Scientist: The target is a glutamine amidotransferase domain-containing protein from Agromyces sp. Root81, or possibly one domain of it. The binder, a 115-residue nanobody, sits against an arginine-bearing loop and a neighbouring helix. Both chains are numbered sequentially, with no antibody scheme.

Target: MRRVVIVQHEDNAGIGRFAAPLEELGVTVTTVGPGIGVDVPEALGDVEGLIVLGGSPGPNDDGTAPWLPRVRGLIQEALDRELPYLGICLGGQLLAVVAGGTVEPVRIRPEIGLSEIETTAAGASDPLVGELPKQTRSMQWHFEEVTLLPPGSVSLMSSGSCPNQAFRVGSKAWGVQFHPEADATTAKSWATGDDAQLTRIGMTAEAVTAPFGLADPELDETWIPLLKRWVAFL

Starting nanobody: QVQLQESGGGLVQPGGSLRLSCAASGSTVSDMFIGWYRQPPGKQREWVATIQPGGETFYADSVKGRFAISRDNAKNTVYLQMNDLKPEDTAVYYCNAWAGDDRSWGQGTQVTVSS

What holds them together?

Colleague: All structures and binding effects here are predicted by computation, not measured. The site spans target residues P105 to P110, plus the region around I201. Nanobody residues W47, T50, Q52 and F58 meet the V106 to I108 stretch, while F33, W98 and D101 gather around the target's R109.

Scientist: Mutations are all in the nanobody, each judged against the baseline, our best design so far. Q52 in CDR2 hydrogen-bonds to the backbone of the target's V106 and R107. What does Q52H do?

Colleague: It ranks far better and becomes the baseline. Histidine keeps those hydrogen bonds and also rests against V106. Its ring probably adds surface contact while holding the polar group more rigidly.

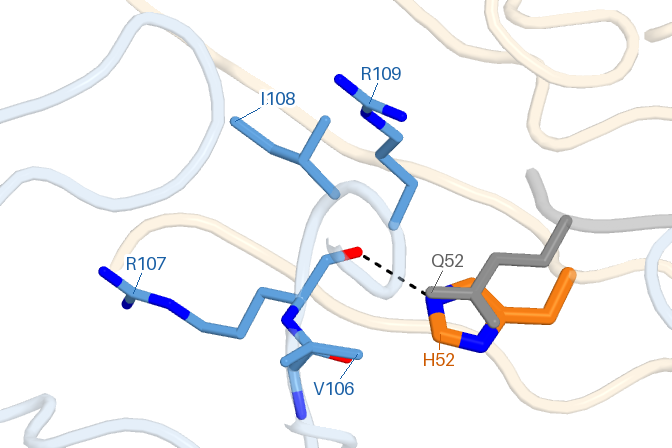
Q52H beside target V106, R107, I108 and R109, with the old side chain gray, the new one orange and the target blue. Only one of the repeated predictions is pictured each time, with dashes for its possible hydrogen bonds; a bond that most other predictions lack is treated as absent in the text.

Scientist: A99 in CDR3 has no lasting contact with the target. What about A99L?

Colleague: The ranking hardly moves, so alanine stays. Leucine doesn't engage the target either, which may explain why. A backbone hydrogen bond appears between the nanobody's G100 and the target's I201, without evident benefit.

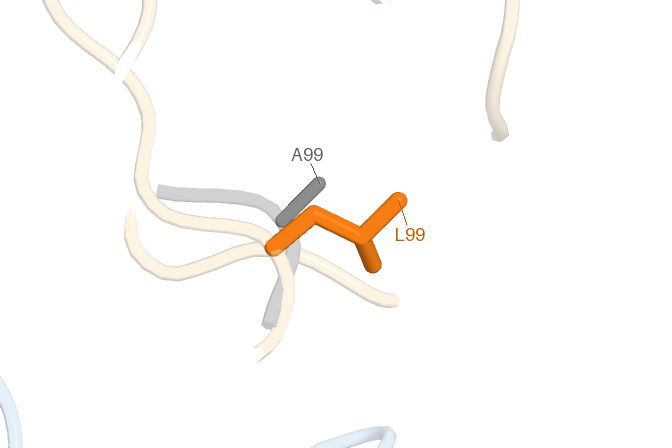
A99L, with no target residue near enough to draw.

Scientist: F58 in CDR2 lies against the target's P105 and R107. How does F58D fare?

Colleague: It is predicted to be very harmful. The mutant cannot be placed reliably on the target, so its contacts are unknown. An acid near arginine sounds attractive, but aspartate presumably cannot replace the ring's broad surface.

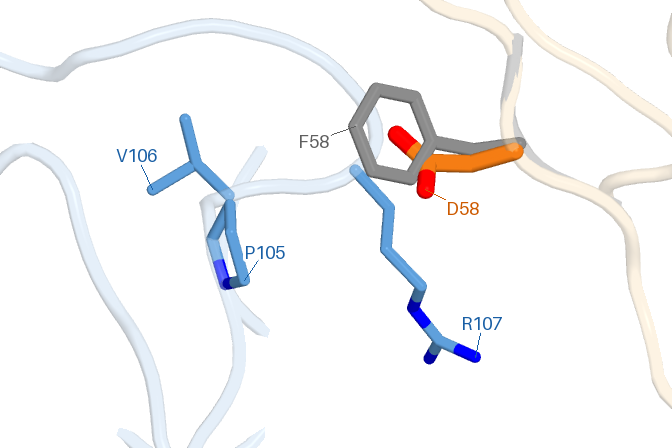
F58D laid onto the baseline's pose, near target P105, V106 and R107.

Scientist: R103 in CDR3 only grazes the target's G160. What happens with R103E?

Colleague: This mutant ranks better and is the new baseline. E103 takes over from D101 in forming a salt bridge with the target's R109. The nanobody's N96 also hydrogen-bonds to R109, W98 reaches P110, and G100 bonds to the I201 backbone. Removing a positive charge near R109 may be what helps, though this mutant cannot separate that from the new contacts.

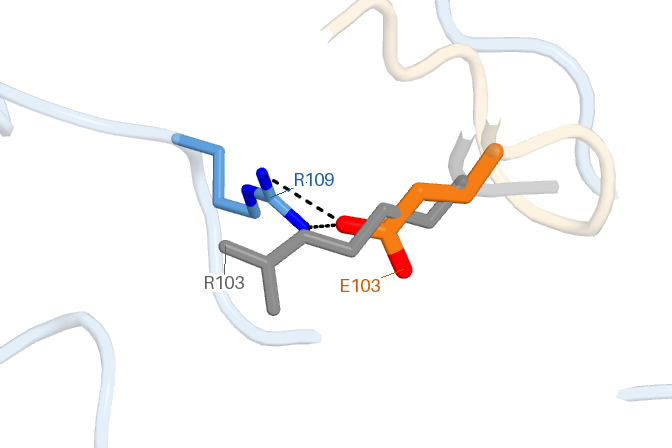
R103E beside target R109, with the previous binder laid onto the new pose.

Scientist: In this baseline, F58 leans on the target's R107. And F58Y?

Colleague: It is predicted to be harmless but no improvement, so phenylalanine remains. Tyrosine meets R107 too, suggesting that the ring does the work and the hydroxyl adds little.

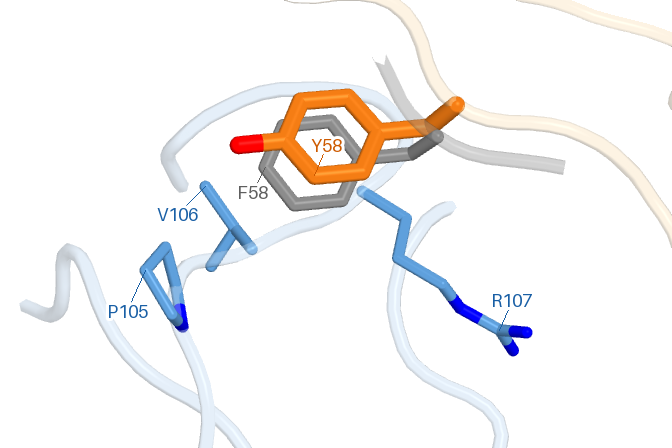
F58Y near target P105, V106 and R107.

Scientist: T50 in CDR2 touches the target's I108. What comes of T50P?

Colleague: It ranks worse. Proline still touches I108, and W98 gains contact with I201, so the contacts don't explain the drop. Losing threonine's hydroxyl or constraining the backbone could be responsible.

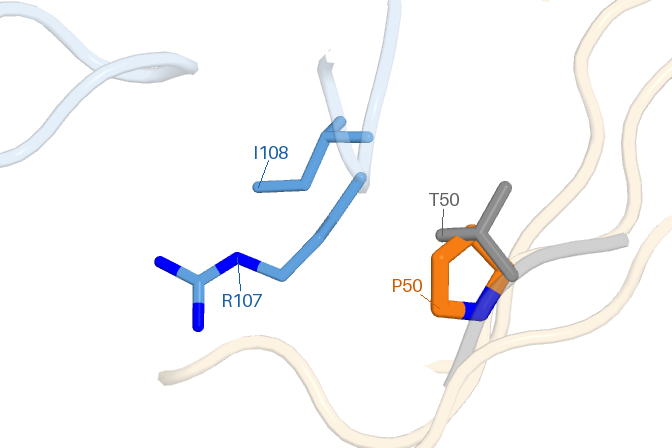
T50P beside target R107 and I108.

Scientist: E103 has that salt bridge with the target's R109. How does E103Q compare?

Colleague: The two rank about level, and glutamate stays. Glutamine makes no stable target contact, and the N96 and G100 hydrogen bonds vanish along with W98's contact with P110. However, D101 resumes its bridge to R109 and may compensate. So the gain from R103E apparently doesn't require an acid at 103.

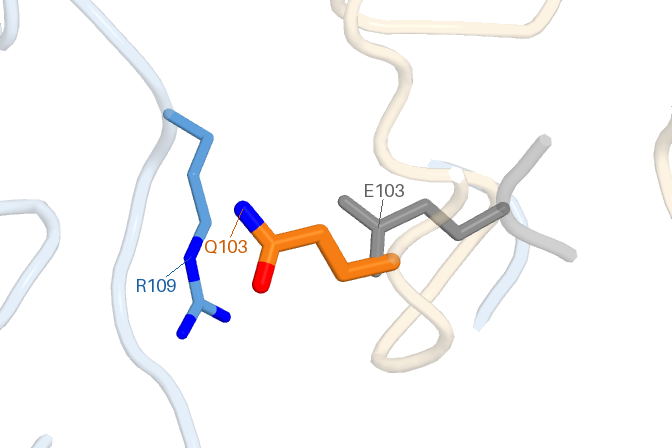
E103Q near target R109.

Scientist: D101 in CDR3 just brushes the target's G202 and A207 in the baseline. What about D101L?

Colleague: The predicted effect is neutral, and it isn't adopted. Leucine settles against A207, but that small hydrophobic contact seems to add little. The aspartate is probably dispensable while E103 pairs with R109.

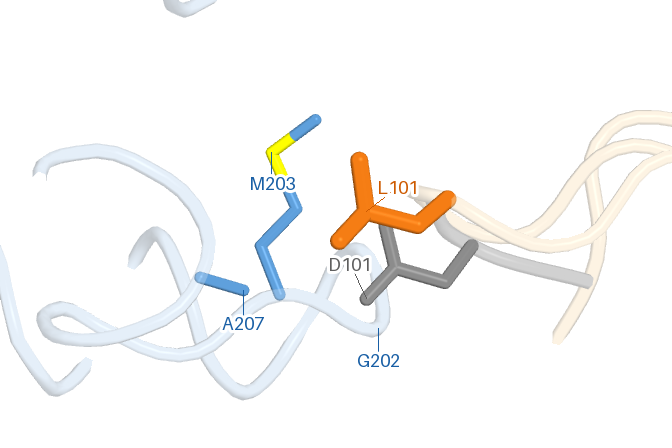
D101L near target G202, M203 and A207.

Scientist: E103D shortens the side chain that pairs with the target's R109. What follows?

Colleague: It ranks much the same, leaving the baseline unchanged. Aspartate still forms the salt bridge, and W98 picks up I201. The exact reach of the acid appears unimportant.

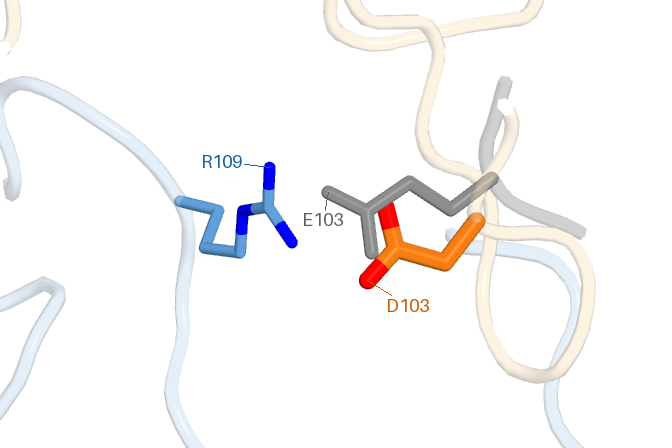
E103D beside target R109.

Scientist: F33 in CDR1 contacts the target's R109, P110 and I201. What does F33L do?

Colleague: That mutant ranks far worse. Leucine retains only R109, and T50 loses I108. W98 reaches I201 and D101 gains a backbone hydrogen bond with G202, but these don't make up for it. The larger ring seems necessary to span the target's loop and helix.

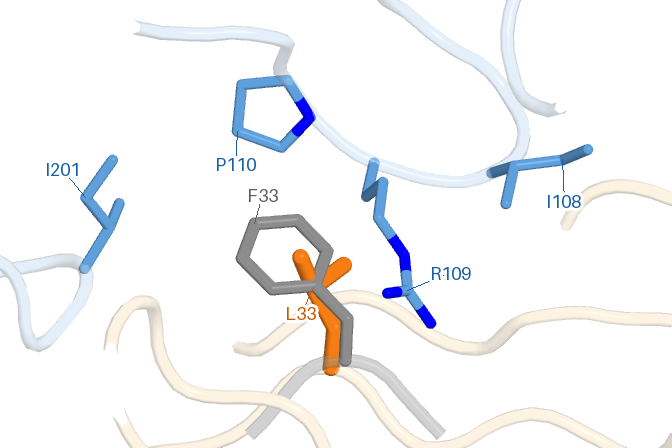
F33L among target I108, R109, P110 and I201.

Scientist: H52 rests on the target's V106 and hydrogen-bonds to the R107 backbone. And H52V?

Colleague: The prediction is that it's very harmful. Valine holds no lasting target contact, although T50 now bonds to the R107 backbone. It probably lacks the reach, and its side chain cannot hydrogen-bond as glutamine's and histidine's do.

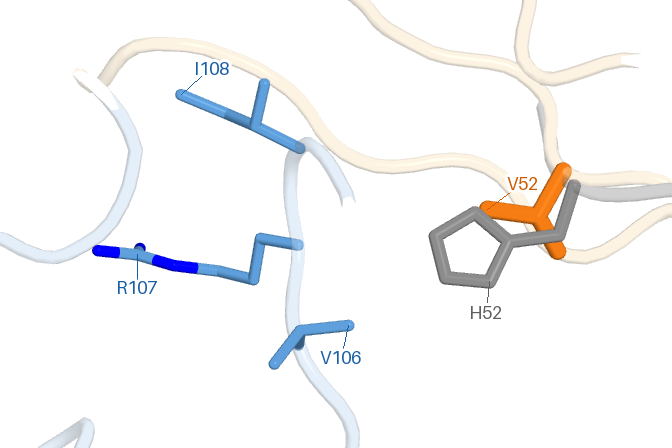
H52V near target V106, R107 and I108.

Scientist: Back to F58, against the target's R107. How does F58H rank?

Colleague: About even with the baseline, which keeps phenylalanine. Histidine preserves the R107 contact. As with tyrosine, a flat ring seems to suit the arginine, even when that ring is polar.

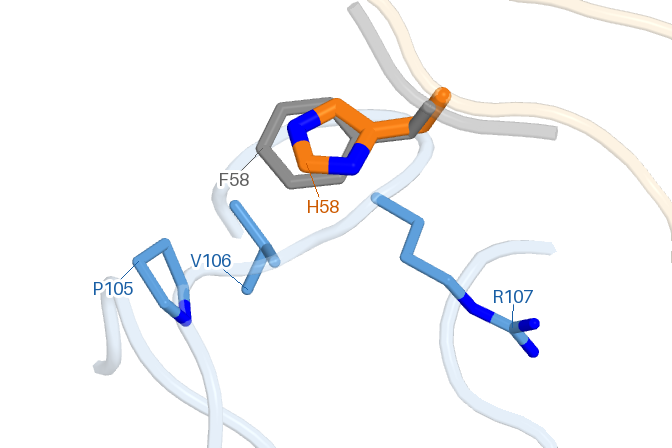
F58H near target P105, V106 and R107.

Scientist: E103K reverses the charge of the residue bridging to the target's R109. What is the result?

Colleague: It is predicted to be harmful. Lysine finds no steady partner on the target, though W98 gains M203. Glutamate, aspartate and glutamine rank alike, while lysine and the original arginine fall behind, which points to repulsion from R109.

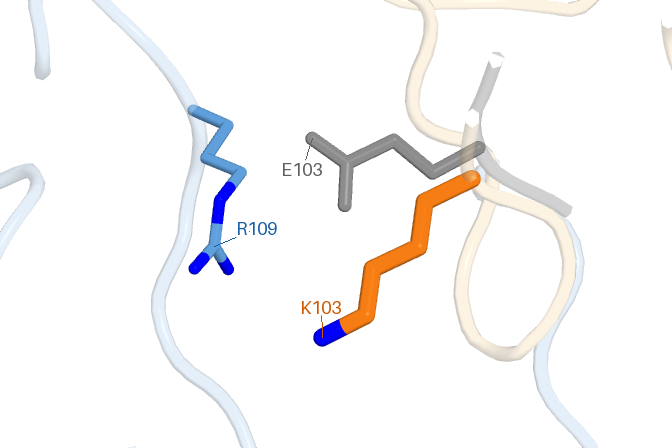
E103K near target R109.

Scientist: What about T50I, where threonine touches the target's I108?

Colleague: It ranks far worse. Isoleucine keeps the I108 contact, so again the contacts offer no explanation. Its bulk may crowd the interface, and like proline it lacks the hydroxyl.

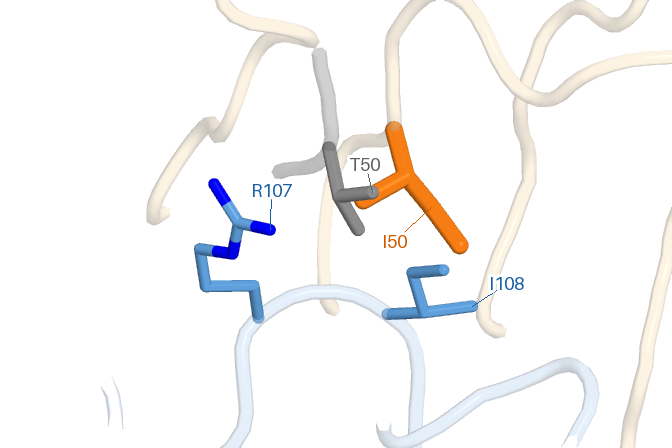
T50I beside target R107 and I108.

Scientist: And F58L, replacing the ring that meets the target's R107?

Colleague: This one ranks worse. Leucine touches P105 and R107, but the surrounding contacts shift. The nanobody's W47 and T50 gain hydrogen bonds to the R107 backbone, and E56 reaches P105. Meanwhile F33 loses R109, T50 loses I108, and H52 loses its backbone bond. A flat ring at 58 may help keep the whole interface aligned.

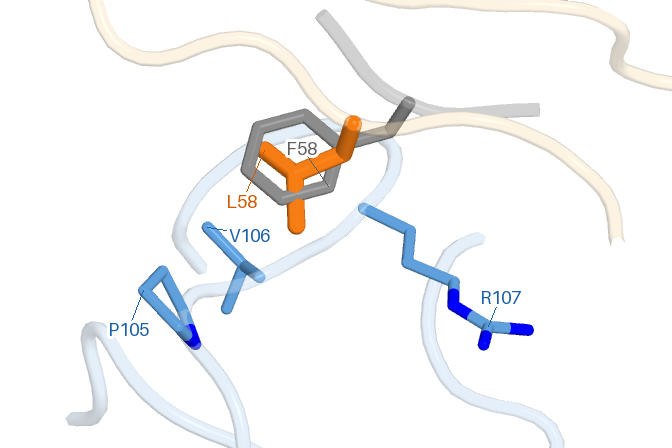
F58L near target P105, V106 and R107.

Scientist: Which design comes out best?

Colleague: The one carrying Q52H and R103E. It ranks far better than the starting nanobody, and its interface is predicted with confidence.

Final nanobody: QVQLQESGGGLVQPGGSLRLSCAASGSTVSDMFIGWYRQPPGKQREWVATIHPGGETFYADSVKGRFAISRDNAKNTVYLQMNDLKPEDTAVYYCNAWAGDDESWGQGTQVTVSS

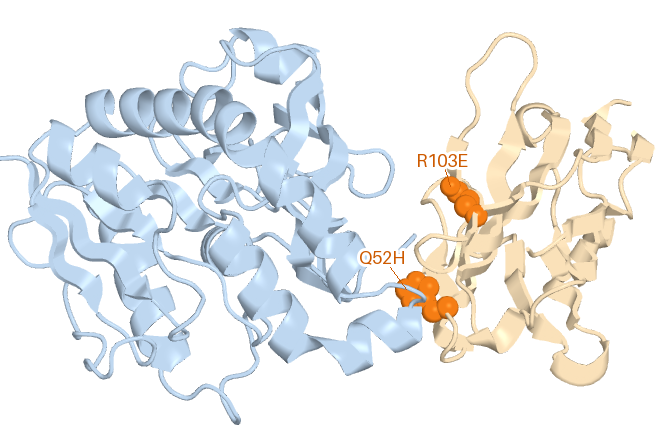
The final complex, with the target pale blue, the nanobody pale orange and the side chains changed by Q52H and R103E as orange spheres.

Scientist: So what does this target want from a binder?

Colleague: The predictions favor close coverage of the target's V106 to P110 loop and nearby I201. On the nanobody, that means phenylalanine at 33 to span loop and helix, histidine at 52 to meet V106 and the R107 backbone, and an aromatic ring at 58 against R107. Threonine is preferred at 50, beside I108, and an acid or glutamine at 103, near R109. W47, N96, W98 and G100 also make contacts, but their importance is untested, and leucine at 99 or 101 offers no predicted gain.

The changes to avoid are a positive charge at 103, leucine at 33, valine at 52, proline or isoleucine at 50, and leucine or especially aspartate at 58.